# Nanobody replacements at an acidic site on a YopX domain protein

A tryptophan set among aspartates and glutamates marks this site on the target, a YopX protein domain-containing protein from Bacteroidota. Nothing here is measured in the laboratory: structures and effects on binding are all computed.

Target sequence: MTPRFKVDFNEWLEDDIVLFSQSDVRKDVYGNEHFLTEGLRIEICEIDYDEAGNRDDLWASGYVTVCNIPNFAYVKWCCKIDNKEVKHIGKAAY

Starting nanobody: EVQLVESGGGLVQPGGSLRLSCAASGFTGGILRRAWYRQAPGKGRELVAGITLAGSTKYADSVKGRFTISRDNAKNTLYLQMNSLRPEDTAVYYCAALVFLSASSSSARMYWGQGTLVTVSS

The two are predicted to dock like this:
Amino acid sequence: MTPRFKVDFNEWLEDDIVLFSQSDVRKDVYGNEHFLTEGLRIEICEIDYDEAGNRDDLWASGYVTVCNIPNFAYVKWCCKIDNKEVKHIGKAAY
Amino acid sequence: EVQLVESGGGLVQPGGSLRLSCAASGFTGGILRRAWYRQAPGKGRELVAGITLAGSTKYADSVKGRFTISRDNAKNTLYLQMNSLRPEDTAVYYCAALVFLSASSSSARMYWGQGTLVTVSS
């Protein structure tokens, strides 16, 4: 089962990189801790809203990778997003 | 094709003001999020300010109280009002947008403009 983590999609860098973690351990959305290693498959998500103010969460799939971005040395891990695509969940919750 | 075109950059003295604009065109789906990023020489690109579809805003700590992000949805234009400019605000400023691939798509991609240079120097 691919673990899912909350992120801030406003921290999208480059074409397909989102800042992910300053440390080697992160809790998923269910509170379970995960040790982060290069290549770990993950899902990232954020609560969001459409123009009418209705809930319309964002998500993406990708993998954990070392951040090689200047000015962000304090952020060790990034998520590289598959196909540079972010999706909204809508009615496709399962 | 989606295009983002920034304008309004230039040379300004410390304490001065500039207003950046970003015109969006070529999209077939809705624009989910828009943001301003900046990149100083020798540094990585960093978020300056963002605005969600619902209108919620976020600012980098270094610009809070000085910069204001706003938008004109009828013109598909994003703005950044920059006041009380400092030399450390010198950078290329990029417009970015998360745009749905089509009117019926549930998928979106990030698009970037070419950037506009802001130089703050006495």

Numbering runs sequentially along each chain, without an antibody scheme. Initially, the binder's Leu98 and Met110 rest against that tryptophan, Trp12. The binder's Arg33 forms salt bridges with target Glu46 and Asp48, and its Lys58 with target Asp8 and Glu11. Each round modifies the incumbent, the best design so far.

## 1. R33N

The CDR1 replacement R33N scores below the starting design. Arg33 hydrogen-bonds to target Asn10 besides forming its salt bridges, and the shorter, neutral asparagine probably cannot do the same work. The variant has no reliably modelled position on the target.

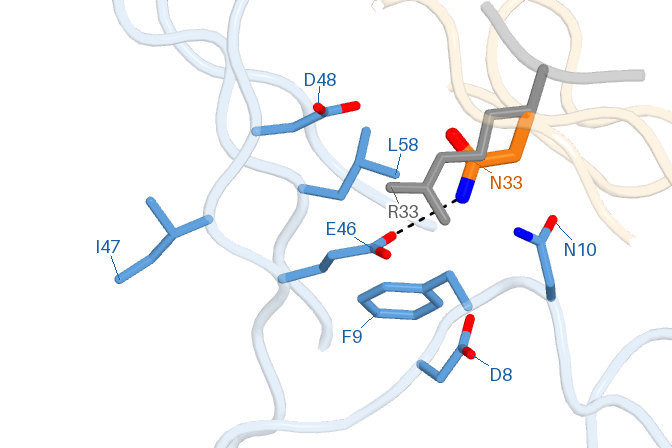
R33N near target Asn10, Glu46 and Asp48, with the old side chain gray, the new one orange and target residues blue. Throughout, dashed lines are the polar contacts of just the one model drawn; some don't hold up in repeat predictions, and the text doesn't count them.

## 2. R33Y, T52I and A108W

With R33Y, T52I and A108W, the nanobody is predicted to bind more weakly. Tyrosine removes the charge at position 33, while the other replacements enlarge Thr52, which grazes target Asp48, and Ala108, whose backbone pairs with that of target Val86. The new contacts are uncertain, and no single replacement can be blamed.

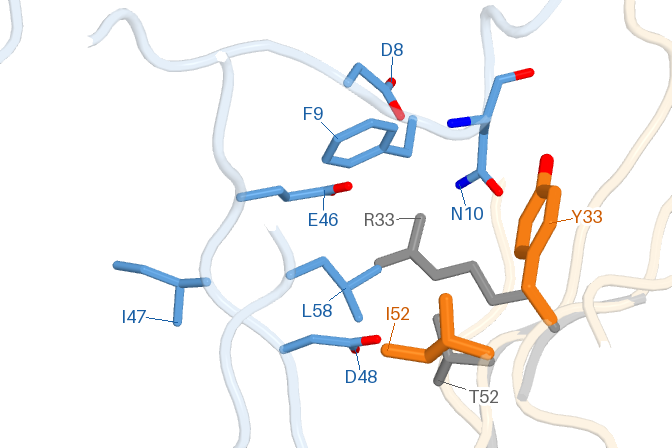
R33Y and T52I, laid onto the earlier design's pose, near target Asn10, Glu46 and Asp48.

## 3. T52H, L98Y and S107K

Together, T52H, L98Y and S107K score below the incumbent. Binder Thr52 and Ser107 only skim the target, whereas Leu98 in CDR3 lies against target Trp12 and Val86. Tyrosine may crowd that nonpolar patch, but the complex is too uncertain to confirm this, and the other replacements could contribute.

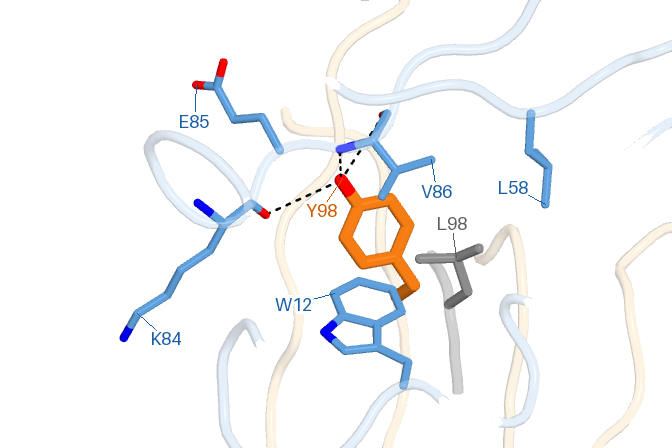
L98Y beside target Trp12, Leu58 and Val86.

## 4. T52G, S107W and M110I

The combination T52G, S107W and M110I scores about level with the incumbent and is not kept. Gly52 makes no lasting contact, Trp107 spreads over target Trp59 and Glu85 through Lys87, and Ile110 meets target Trp12 and Asp15. Target Trp12 gains binder Trp112 as a partner but loses Leu98, so gains and losses may cancel.

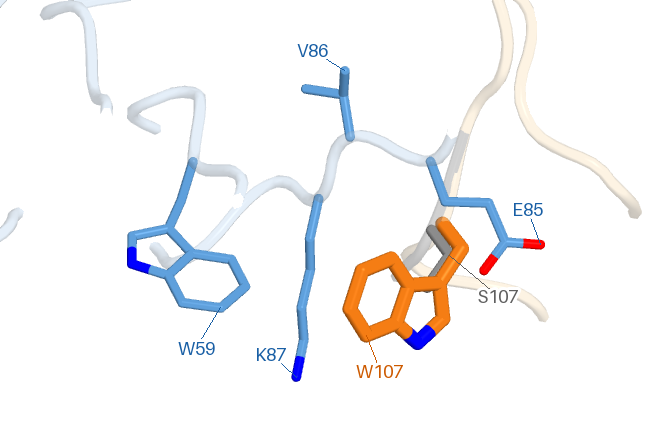
S107W with target Trp59, Glu85, Val86 and Lys87.

## 5. R33K, K58S and S107N

Weaker binding is predicted for R33K, K58S and S107N. Lysine keeps the charge at position 33 but lacks arginine's broad hydrogen-bonding group, and Ser58 cannot form salt bridges with target Asp8 and Glu11. Either loss could matter, although no dependable structure emerges and the effect of Asn107 is unknown.

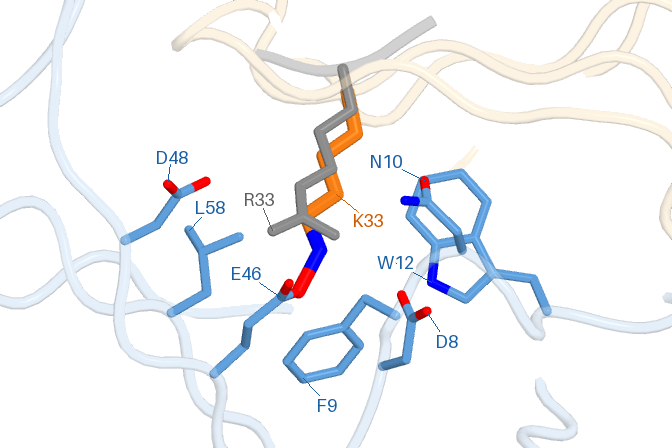
R33K near target Asn10, Glu46 and Asp48.

## 6. L53R

L53R, in CDR2, is predicted to bind far more tightly and becomes the incumbent. Leucine merely leans on target Glu51. Arginine forms salt bridges with target Asp48 and Asp56, hydrogen-bonds to the Asp56 backbone and lies against Asp50. A long, positive side chain appears to complement this cluster of acids. Elsewhere, binder Ser107 gains a hydrogen bond to target Glu85, while binder Leu98 leaves target Trp12.

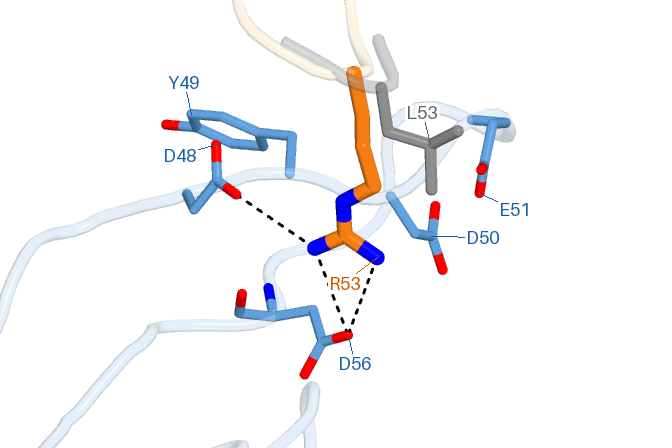
L53R among target Asp48, Asp50, Glu51 and Asp56.

## 7. S107D

In CDR3, S107D scores below the incumbent. Serine's hydrogen bond to target Glu85 gives way to a close approach of negative charges. That repulsion plausibly outweighs the aspartate's new salt bridge with target Lys87.

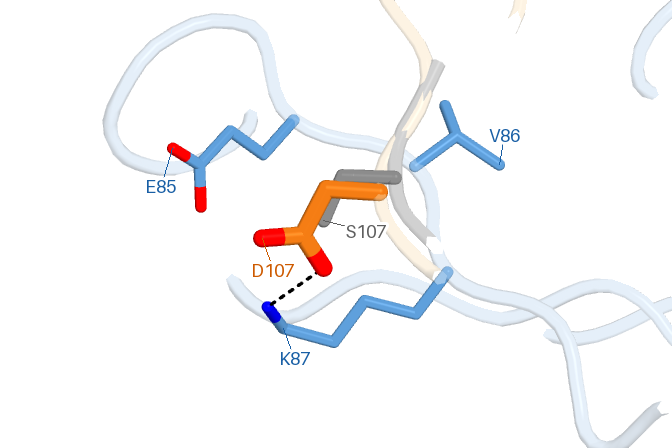
S107D beside target Glu85, Val86 and Lys87.

## 8. R53A

The R53A variant is predicted to bind much more weakly. Alanine gives up the salt bridges to target Asp48 and Asp56 and only brushes Tyr49 and Glu51. Contacts also disappear between binder Leu32 and target Leu58, and between binder Ser107 and target Glu85, suggesting that Arg53 steadies the wider interface.

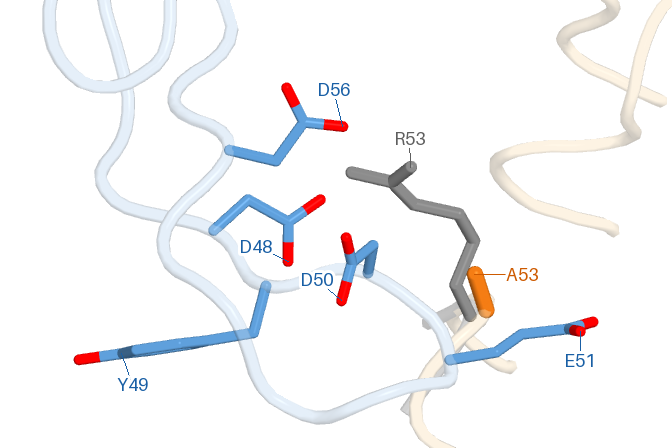
R53A with target Asp48, Tyr49, Glu51 and Asp56.

## 9. R53S

R53S scores far below the incumbent. Serine makes only glancing contact with target Tyr49 through Glu51, and added packing of binder Ala54 against Tyr49 does not compensate. Polarity alone seems a poor substitute for arginine's reach and charge.

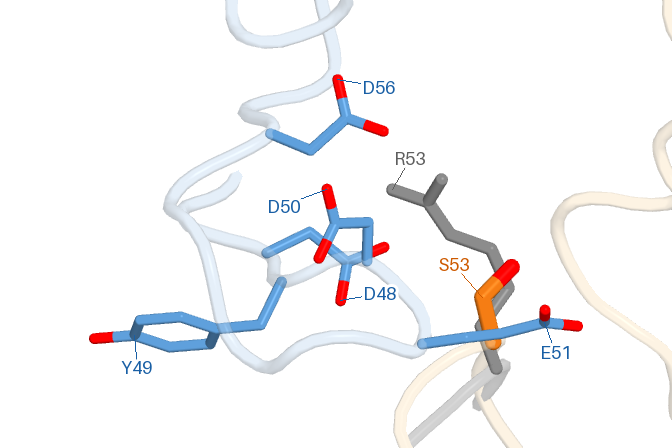
R53S near target Asp48 through Glu51 and Asp56.

## 10. S107V

S107V leaves predicted binding essentially unchanged, so the incumbent stands. Valine loses the hydrogen bond to target Glu85 but still rests against that residue, which suggests the bond is dispensable.

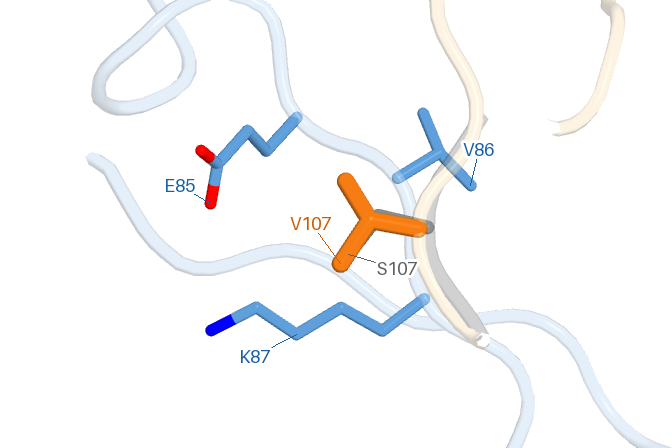
S107V alongside target Glu85, Val86 and Lys87.

## 11. G29S, S106P and S107V

A variant carrying G29S, S106P and S107V roughly ties with the incumbent and is set aside. Position 29 in CDR1 has no persistent target contact before or after. Pro106 preserves the backbone hydrogen bond with target His88, and Val107 again touches target Glu85.

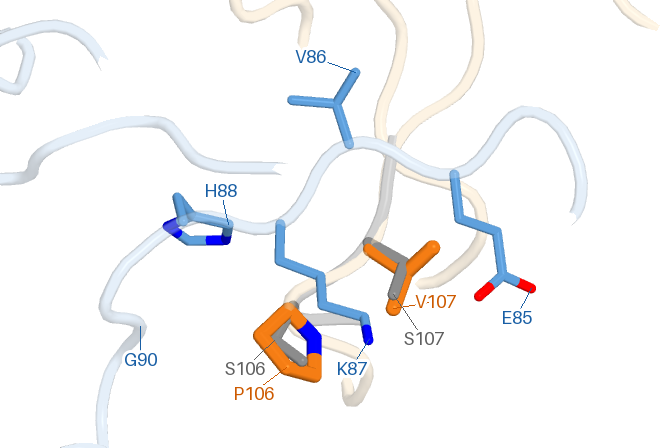
S107V and S106P near target Glu85 through His88.

## 12. R33H, G50S and R53A

Combining R33H, G50S and R53A gives much weaker predicted binding. Both arginines that pair with target Asp48 are removed, while binder Gly50 has only a marginal contact with target Asn10 to lose. The variant cannot be placed reliably. R53A alone causes a large drop, so the cost of the other replacements is unresolved.

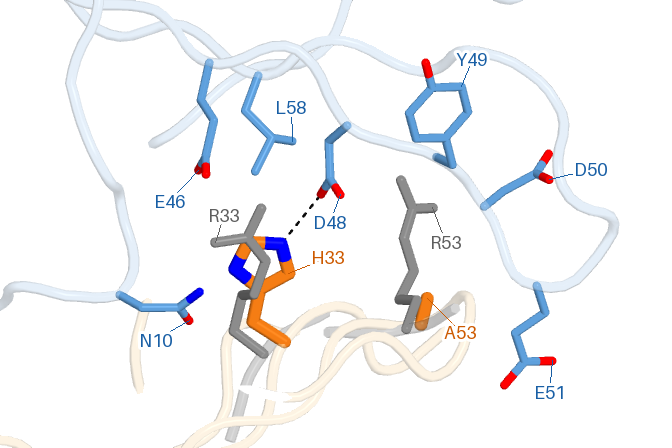
R33H and R53A with target Glu46, Asp48 and Glu51.

## 13. R33I, L98I and M110L

The set R33I, L98I and M110L scores far below the incumbent. Binder Leu98, against target Val86, and Met110, against target Trp12 and Asp15, receive conservative replacements. Ile33, however, cannot form salt bridges with target Glu46 and Asp48. That is the likeliest cause, though it is not isolated and the new contacts are undetermined.

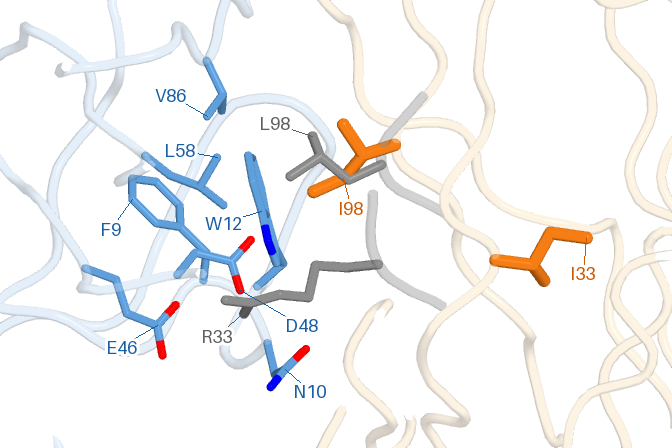
R33I and L98I, laid onto the earlier design's pose, near target Trp12, Glu46, Asp48 and Val86.

## 14. R109Y

R109Y in CDR3 is predicted to bind about as tightly as the incumbent, which remains in place. Tyrosine loses arginine's hydrogen bond to the backbone of target Asn83, keeps contact with Lys84 and adds Glu85. Packing also shifts elsewhere, including around target Trp12. This arginine's charge appears unnecessary.

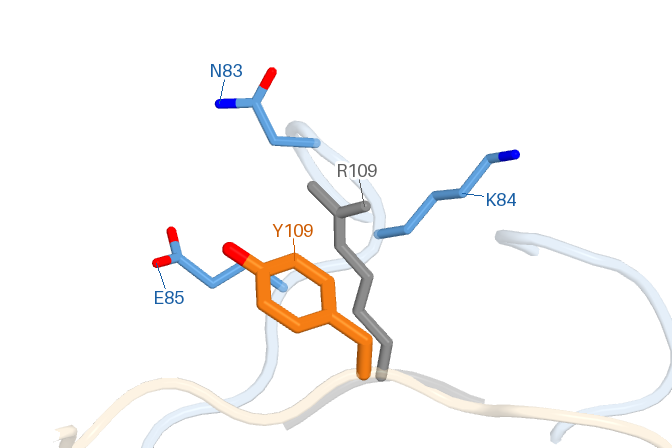
R109Y beside target Asn83, Lys84 and Glu85.

## 15. F100S, S106P and S107V

With F100S, S106P and S107V, the design scores far above the incumbent and takes its place. Where Phe100 lay against target His88, Ser100 hydrogen-bonds to it. His88 also gains a backbone hydrogen bond from binder Ser105 and packing from binder Leu32, which leaves target Leu58. Pro106 retains its backbone bond, and Val107 touches target Glu85 and Lys87.

S106P and S107V bring no gain alongside G29S in round 11, which points to F100S, though it may depend on them. A small polar residue perhaps lets CDR3 close around the histidine.

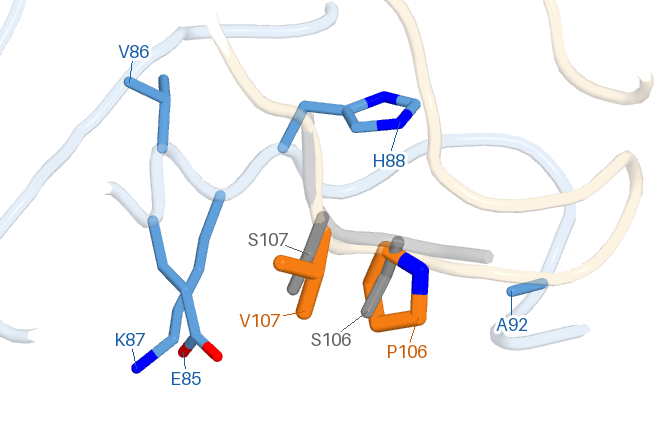
S107V and S106P with target Glu85, Lys87 and His88.

## 16. R53Y, S105G and R109Y

The variant with R53Y, S105G and R109Y is predicted to bind far more weakly and is not kept. Tyr53 lies against target Asp50 and Glu51 without salt bridges, Gly105 loses the bond to target His88, and Tyr109 meets target Lys84 and Glu85. Rounds 8 and 9 make the loss of Arg53 the leading suspect, although S105G may contribute.

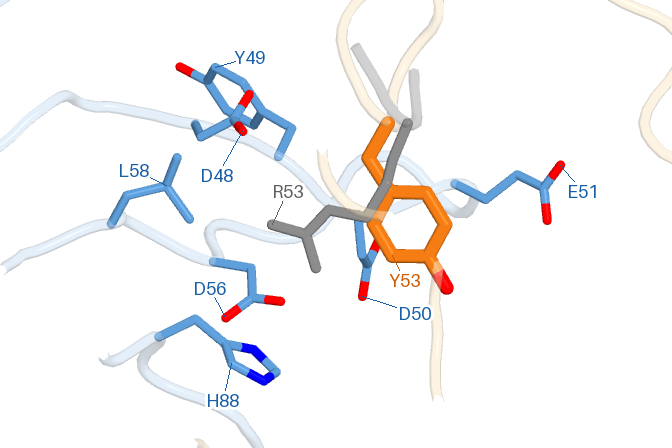
R53Y among target Asp48, Asp50, Glu51 and Asp56.

## The resulting design

The best design overall comes from round 15 and carries L53R, F100S, S106P and S107V. It is predicted to bind far more tightly than the starting nanobody, with a confidently modelled interface.

Final sequence: EVQLVESGGGLVQPGGSLRLSCAASGFTGGILRRAWYRQAPGKGRELVAGITRAGSTKYADSVKGRFTISRDNAKNTLYLQMNSLRPEDTAVYYCAALVSLSASSPVARMYWGQGTLVTVSS

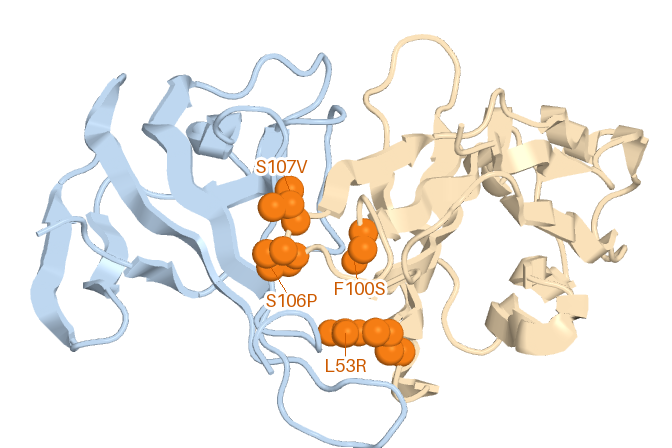
The whole final complex, with the target pale blue, the binder pale orange and side chains that differ from the start as orange spheres.

## What the target wants

The predictions favor arginine at binder positions 33 and 53, reaching into the cluster of target Glu46, Asp48 and Asp56. Around target His88, they favor a small hydrogen-bonding residue at binder position 100, tested only together with Pro106 and Val107. The best design also retains Lys58 opposite target Asp8 and Glu11, nonpolar Leu98 and Met110 against target Val86 and Trp12 respectively, and CDR3 backbone pairing with target Val86 and His88, although none of these is tested separately.

Binder positions 107 and 109 are more tolerant, accepting valine and tyrosine respectively, but extra packing there brings no clear predicted gain by itself. The predictions disfavor aspartate at 107 beside target Glu85, uncharged residues at 53, and every tested variant that gives up Arg33.